The starting design was a 77-residue helical minibinder set against a VapC toxin family PIN domain ribonuclease from Gammaproteobacteria.

Target sequence: MIYCDTSSLVKLYIIEEHSLWVRETFREQELVTSKVALPEMFSALSRRFDEGTLTESQLQVLKTNILSDWETFTVLDFEELRAAEMVLEHHLRGFDAVHLATALLLQERVEQPVPFSTFDSRLHHAAVAAGLQVLSPEKRPTG

Starting binder sequence: MPRRAVDLEDLTPEERAHYEEARREMRAALEKLAAEGKEPEDLTKEEAMELMFILVVFWWENRDDPLYRRILEKVEE

The binder's first helix lay along the target helix carrying Ser57 and Val61. Its middle helices reached target Tyr13, Ile15 and Arg23, its last helix met target His18 through Leu20, and its N-terminal loop rested near target Asp69. All structures and binding effects described here are computed predictions, not measurements.

## Trial 1: Positions 6 and 21

Val6→Ile + Glu21→Lys changed a loop valine touching target Thr64 and Asn65, and a first-helix glutamate hydrogen-bonded to target Ser57. Predicted binding was essentially unchanged. The isoleucine kept only the Asn65 contact and the lysine made no hydrogen bond, suggesting that this bond was dispensable.

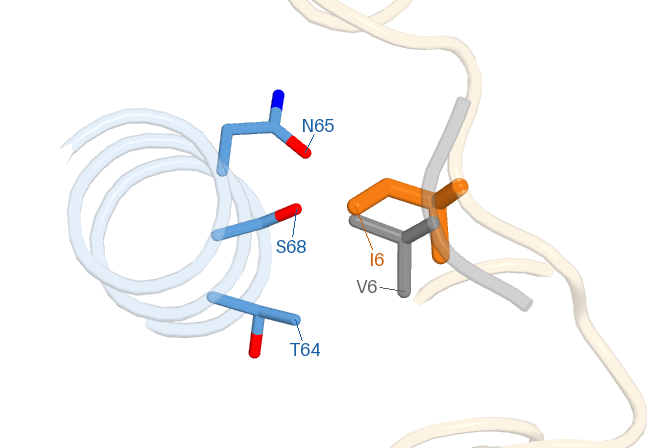
Val6→Ile beside target Thr64, Asn65 and Ser68, with the old side chain gray, the new one orange and target residues blue. Each close-up shows one of several predicted models, with close polar atoms joined by dashes; the discussion ignores those that don't recur across predictions.

## Trial 2: Positions 25, 58 and 75

In Glu25→Asp + Phe58→Tyr + Val75→Ile, the glutamate had grazed target Gln58 and the valine target Ile15, while the phenylalanine had no stable partner. The modelled interaction stayed about as strong. The larger isoleucine settled against target Ile15, but neither of the other new residues engaged the target.

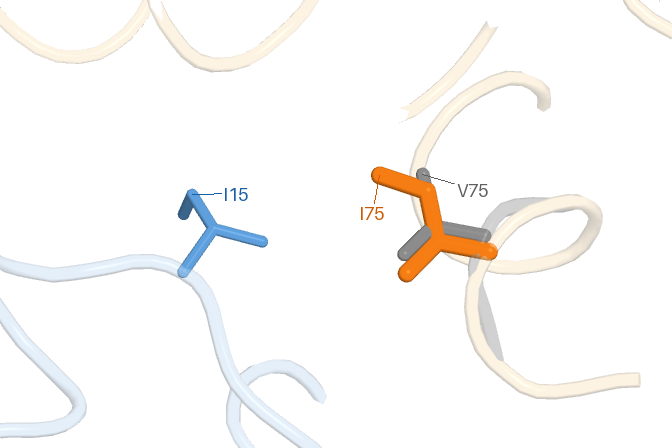
Val75→Ile beside target Ile15.

## Trial 3: Positions 1, 3, 19 and 25

Met1→Tyr + Arg3→Trp + Tyr19→Met + Glu25→Leu altered the N-terminal loop and first helix. The arginine had rested on target Leu31, Asp69 and Phe73, and the tyrosine on target Val61; the others made only glancing contact. The variant was a poorer predicted binder. It could not be placed reliably on the target, so contacts cannot explain the loss.

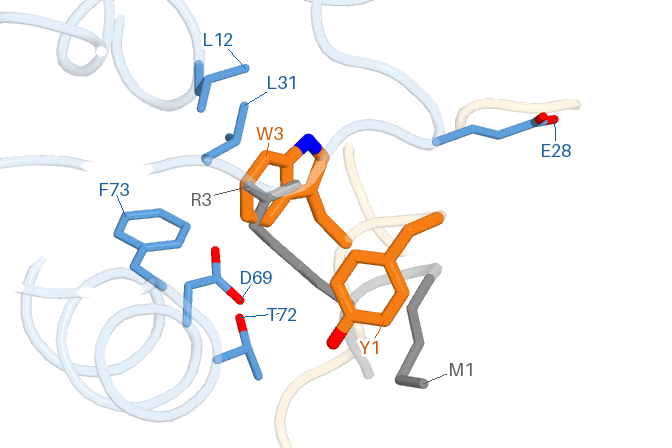
Arg3→Trp and Met1→Tyr with target Glu28, Leu31, Asp69 and Phe73.

## Trial 4: Positions 3, 63 and 73

Arg3→Lys + Arg63→Glu + Glu73→Asp replaced that same loop arginine, a third-helix arginine near target Arg27, and a last-helix glutamate touching target Leu20. There was no clear predicted gain or loss. Binder Glu63 formed a salt bridge with target Arg27, but Lys3 disengaged and the hydrogen bonds to target Ser57 disappeared, so the effects may have cancelled.

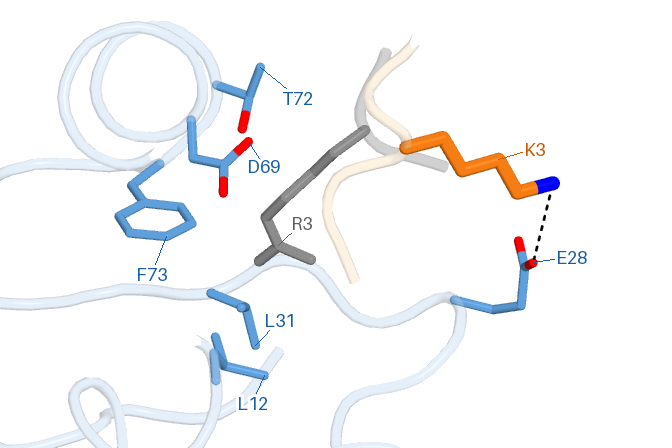
Arg3→Lys with target Leu31, Asp69 and Phe73.

## Trial 5: Positions 25, 58 and 76

Glu25→Arg + Phe58→Met + Glu76→Lys changed two largely unengaged residues and a last-helix glutamate that hydrogen-bonded to the backbone of target Ser19 and Leu20. The combination was predicted to impair binding. No dependable pose emerged. One possible cause is that lysine, unlike glutamate, cannot accept hydrogen bonds from backbone NH groups.

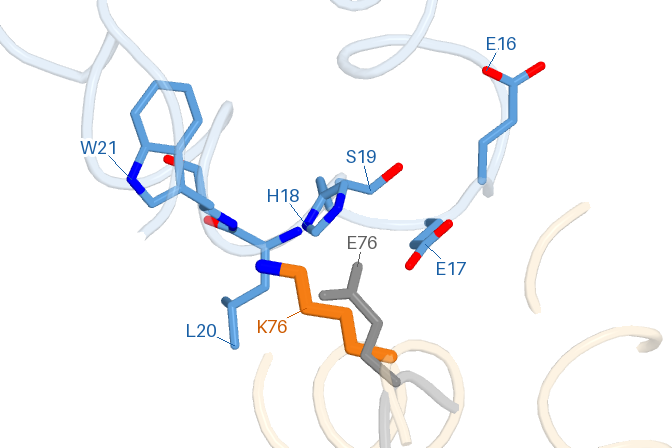
Glu76→Lys, overlaid on the earlier design's pose, with target His18, Ser19 and Leu20.

## Trial 6: Positions 3 and 73

Arg3→Lys + Glu73→Ser revisited the arginine beside target Asp69 and the glutamate on target Leu20. Modelled binding held level. The lysine again found no lasting partner and the serine only skimmed Leu20, implying that neither original contact contributed much.

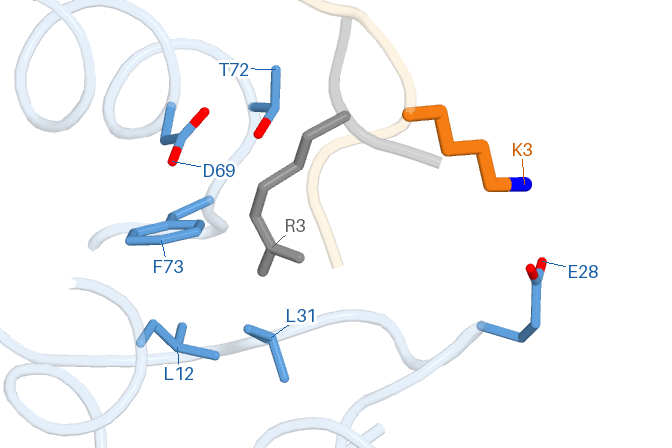
Arg3→Lys with target Leu12, Leu31, Asp69 and Phe73.

## Trial 7: Positions 4, 18, 69 and 72

Arg4→Trp + His18→Leu + Arg69→Met + Leu72→Phe replaced two peripheral arginines, a histidine hydrogen-bonded to target Ser57, and a leucine nestled among target Ile15, Ser19, Leu20 and Arg23. This variant was expected to be a weaker binder. Its placement was too uncertain to reveal why, and the starting design remained the best design so far.

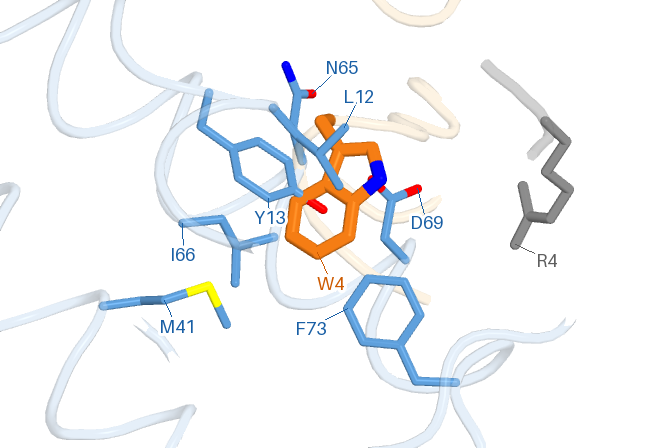
Arg4→Trp, overlaid on the earlier design's pose, with target Tyr13, Asn65 and Asp69.

## Trial 8: Positions 25, 52, 53 and 64

The mutations were Glu25→His + Met52→Gly + Phe53→Asn + Asp64→Asn. In the second helix, the methionine had touched target Ile15, and the phenylalanine's backbone had bonded to target Gln58. The glutamate lay near that glutamine, and the loop aspartate formed a salt bridge with target Arg27.

The modelled interaction got much stronger, making this the best design so far. Binder Asn53 lay against target Ile15 and hydrogen-bonded to its backbone, while binder Val75 and Glu76 gained contacts on the same loop. The salt bridge was lost. A small amide beside a glycine may have let the helix fit this loop more closely, although no single mutation can be credited.

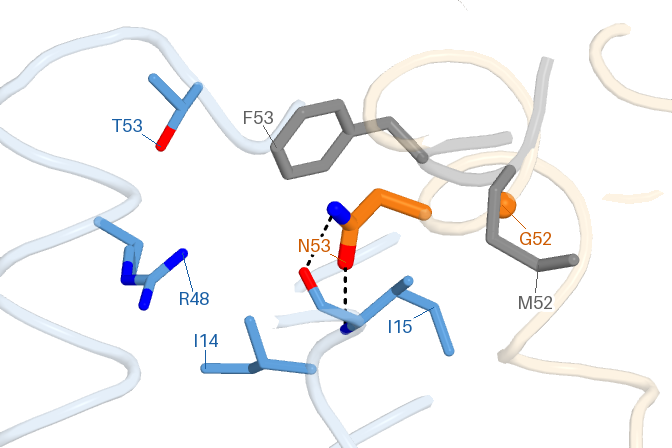
Phe53→Asn and Met52→Gly with target Ile14, Ile15 and Arg48.

## Trial 9: Positions 53 and 59

Made on that new design, Asn53→Glu + Trp59→His changed the asparagine bonded to target Ile15 and a third-helix tryptophan lying on target Arg23. Predicted binding hardly moved. Both replacements kept those neighbours, but the backbone hydrogen bond vanished, so that bond alone probably did not explain the preceding gain.

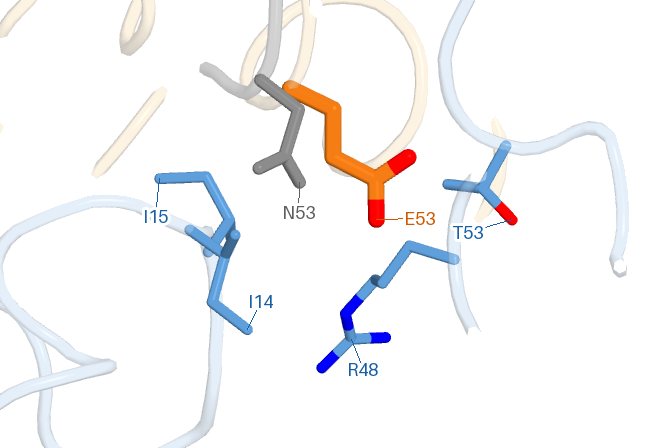
Asn53→Glu with target Ile14, Ile15 and Arg48.

## Trial 10: Positions 22, 56 and 76

Before Ala22→Thr + Val56→Ala + Glu76→Tyr, the alanine brushed target Ser57 and Val61, the valine touched target Tyr13 and Ile15, and the glutamate bonded to the backbone of target His18 and Ser19. The result was a predicted loss. The threonine and tyrosine found backbone bonds to target Ser57 and Glu16, respectively, but these apparently did not make up for the glutamate's bonds or the lost Tyr13 contact.

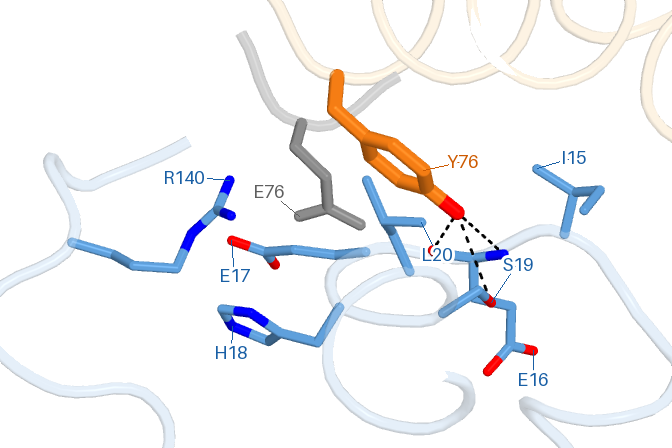
Glu76→Tyr with target Glu16, Glu17, His18 and Ser19.

## Trial 11: Positions 3 and 57

Arg3→Asn + Val57→Met exchanged an arginine, by now salt-bridged to target Asp69, and a second-helix valine seated on target Val61 and Leu62. The pair was predicted to improve binding and was carried forward.

Binder Asn3 hydrogen-bonded to target Arg23 and the backbone of target Leu12, and through its own backbone to target Asp69. Binder Arg4 gained a salt bridge to target Glu71, and the methionine additionally reached target Gln58. The short, polar asparagine may have reseated the N-terminal loop, though the two mutations were not tested separately.

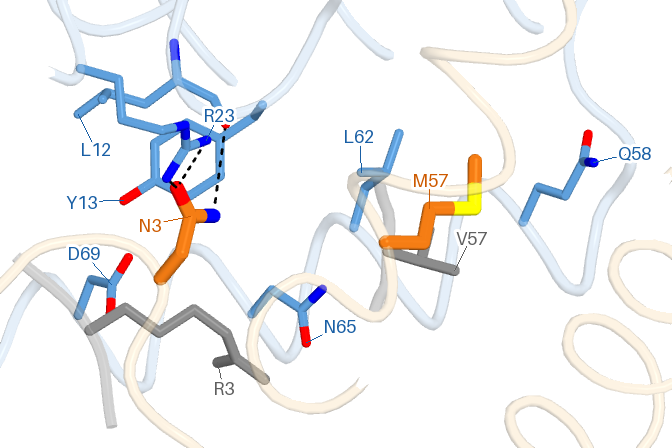
Val57→Met and Arg3→Asn with target Leu12, Arg23, Gln58, Leu62 and Asp69.

## Trial 12: Positions 2, 49, 57 and 69

Next came Pro2→Met + Met49→Leu + Met57→Thr + Arg69→Lys. The proline had touched target Leu12 and Leu31, binder Met49 had skimmed target Ile15, binder Met57 had covered target Gln58, Val61 and Leu62, and the arginine had paired with target Glu24. The predicted loss was large.

Positions 2 and 49 gained contacts, but the threonine retained only Val61 of that patch, the salt bridge broke, and binder Asn3 lost its bond to target Leu12. Poorer hydrophobic coverage and a disturbed N-terminal loop are both plausible causes.

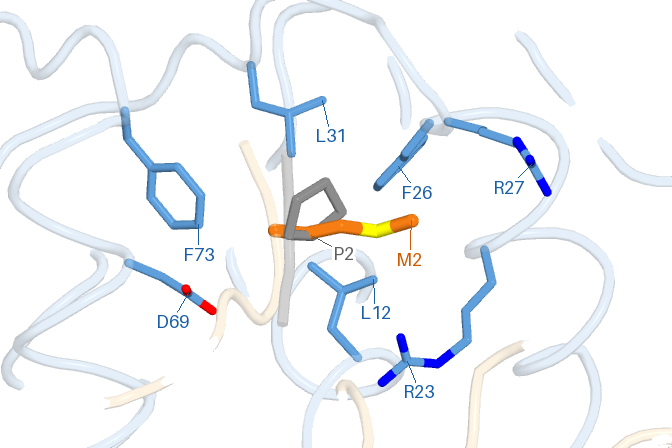
Pro2→Met with target Leu12, Arg23, Phe26 and Leu31.

## Trial 13: Positions 25, 52 and 56

His25→Glu + Gly52→Leu + Val56→Asn replaced a histidine at the edge of target Gln58, a glycine close to target Ile15, and a valine resting on that isoleucine. The variant was a comparable predicted binder and was not kept.

The glutamate hydrogen-bonded to target Thr55 and Gln58, the leucine met target Ile15, and the asparagine bonded to target Arg23 and the Leu12 backbone. Losses elsewhere, including binder Leu72's contact with target Ile15, may have offset these additions.

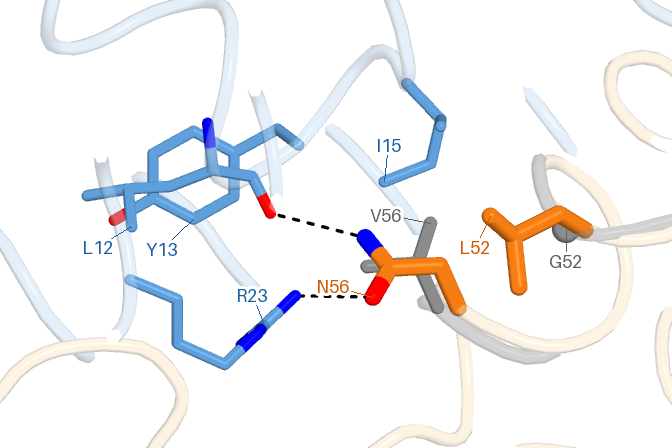
Val56→Asn and Gly52→Leu with target Leu12, Tyr13, Ile15 and Arg23.

## Trial 14: Positions 21 and 76

Glu21→Leu + Glu76→Leu removed two carboxylates, one beside target Ser57 and the other bonded to the backbone of target His18, Ser19 and Leu20. The modelled interaction got weaker. Binder Leu21 made little contact, and Leu76 touched target Leu20 without any hydrogen bonds. Since position 21 had tolerated lysine, position 76 is the likelier cause.

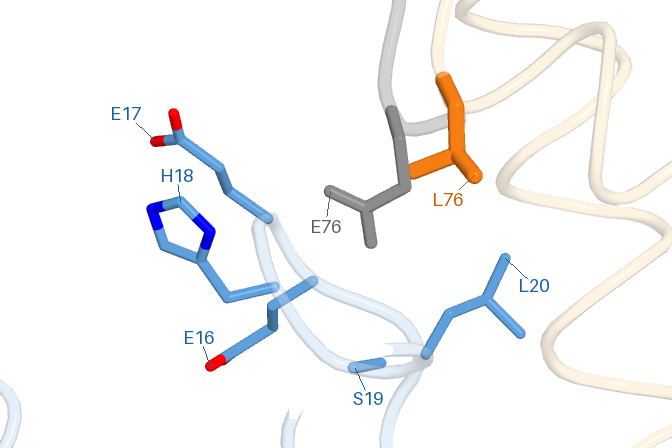
Glu76→Leu with target His18, Ser19 and Leu20.

## Trial 15: Positions 25, 56 and 57

His25→Glu + Val56→Asn + Met57→Val changed the histidine near target Gln58, the valine on target Ile15, and the methionine over target Gln58, Val61 and Leu62. This was a better predicted binder and became the best design so far.

The glutamate bonded to target Thr55 and Gln58, the asparagine bonded to the backbone of target Leu12 and Tyr13, and the restored valine covered the methionine's patch. Trial 13 shared the first two mutations without a gain, so any benefit from them seems to depend on having valine at 57, glycine at 52, or both.

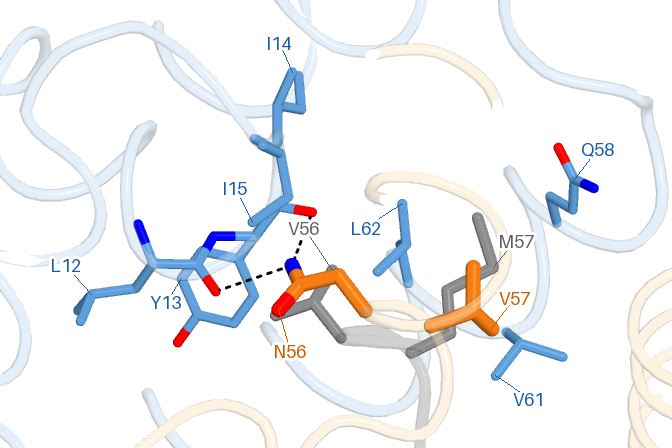
Met57→Val and Val56→Asn with target Leu12, Tyr13, Val61 and Leu62.

## Trial 16: Positions 72 and 76

Leu72→Phe + Glu76→Lys altered the last helix, where the leucine touched target Ile15 and the glutamate bonded to the backbone of target His18 and Ser19. Binding was predicted to weaken. The phenylalanine extended to target Ser19 and Leu20, but the lysine made no lasting contact. Extra nonpolar contact apparently could not replace the carboxylate's hydrogen bonds.

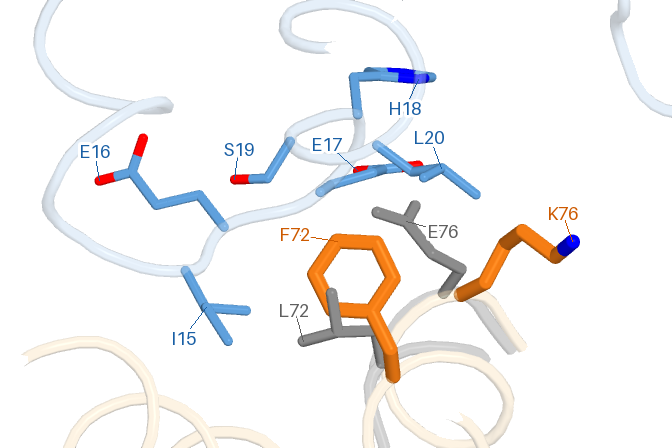
Glu76→Lys and Leu72→Phe with target Ile15, His18, Ser19 and Leu20.

## Trial 17: Positions 6 and 56

Val6→Ser + Asn56→Met replaced a loop valine only loosely touching target Asn65 and Ser68, and the asparagine bonded to target Leu12 and Tyr13. The variant was expected to be a far weaker binder. The serine had no stable partner, and the methionine lay against target Ile15 and Arg23 without the backbone bonds. Its longer chain may also have displaced the N-terminal loop, since binder Pro2 lost contacts with target Leu12 and Arg23.

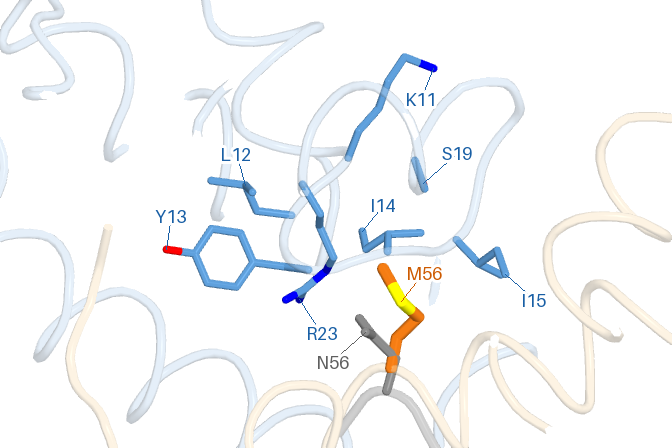
Asn56→Met with target Leu12, Tyr13, Ile15 and Arg23.

## Trial 18: Positions 49 and 53

Met49→Lys + Asn53→Glu put charges into the second helix, where the methionine had grazed target Ile15 and the asparagine had bonded to its backbone. A predicted loss followed. The glutamate traded that bond for a salt bridge with target Arg48, but the lysine also sat near this arginine. Because Glu53 was tolerated in trial 9, repulsion from the lysine is a reasonable suspect, though the surrounding design had also changed.

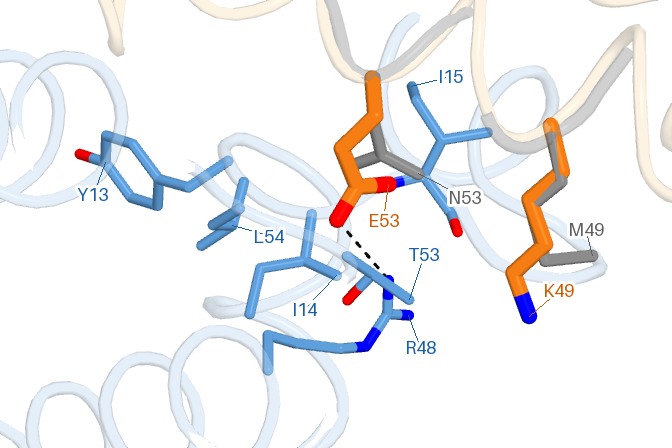
Asn53→Glu and Met49→Lys with target Ile15, Arg48 and Leu54.

## Trial 19: Positions 15, 19, 25 and 75

In Glu15→Gln + Tyr19→Phe + Glu25→Gln + Val75→Ala, the old residues had, respectively, brushed target Thr64, touched target Val61, bonded to target Thr55 and Gln58, and leaned on target Ile15. The modelled interaction was about the same. Binder Gln25 kept the hydrogen bonds, suggesting that charge was unnecessary there. The phenylalanine added contact with target Thr64, while the alanine fell short of Ile15.

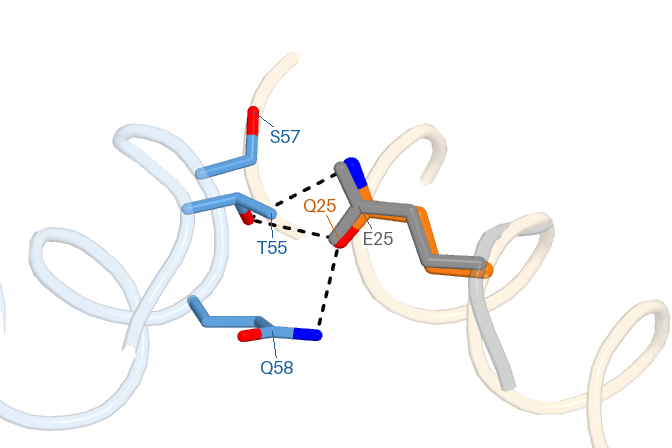
Glu25→Gln with target Thr55, Ser57 and Gln58.

## The resulting design

The best design overall came from trial 15 and was a far better predicted binder than the start, with a confidently modelled interface. It carried Arg3→Asn + Met52→Gly + Phe53→Asn + Val56→Asn + Asp64→Asn, positions 25 and 57 having returned to their original residues.

Final binder sequence: MPNRAVDLEDLTPEERAHYEEARREMRAALEKLAAEGKEPEDLTKEEAMELGNILNVFWWENRNDPLYRRILEKVEE

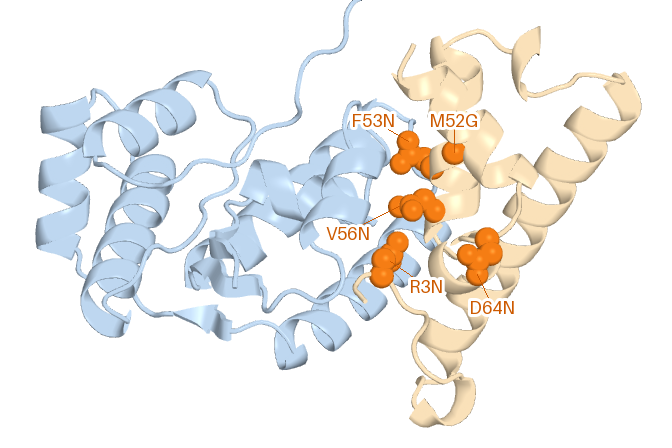
The whole final complex, with the target pale blue, the binder pale orange and side chains that differ from the start as orange spheres.

## What this target wants

The predictions favor polar side chains that meet the target's exposed backbone: binder Asn56 at target Leu12 and Tyr13, binder Glu76 at target His18 and Ser19, and, less strictly, binder Asn53 at target Ile15, with glycine beside it at 52. Mutations always came in groups, so these preferences are inferences. Glu76 has the most consistent support, since every variant replacing it was a poorer predicted binder.

Around these bonds, the predictions favor a hydrophobic residue such as valine at binder position 57 over target Val61 and Leu62, Pro2 and Asn3 in the binder's N-terminal loop, and glutamate or glutamine at 25 facing target Thr55 and Gln58. They argue against lysine, leucine or tyrosine at 76, methionine or alanine at 56, threonine at 57, and a positive charge near target Arg48.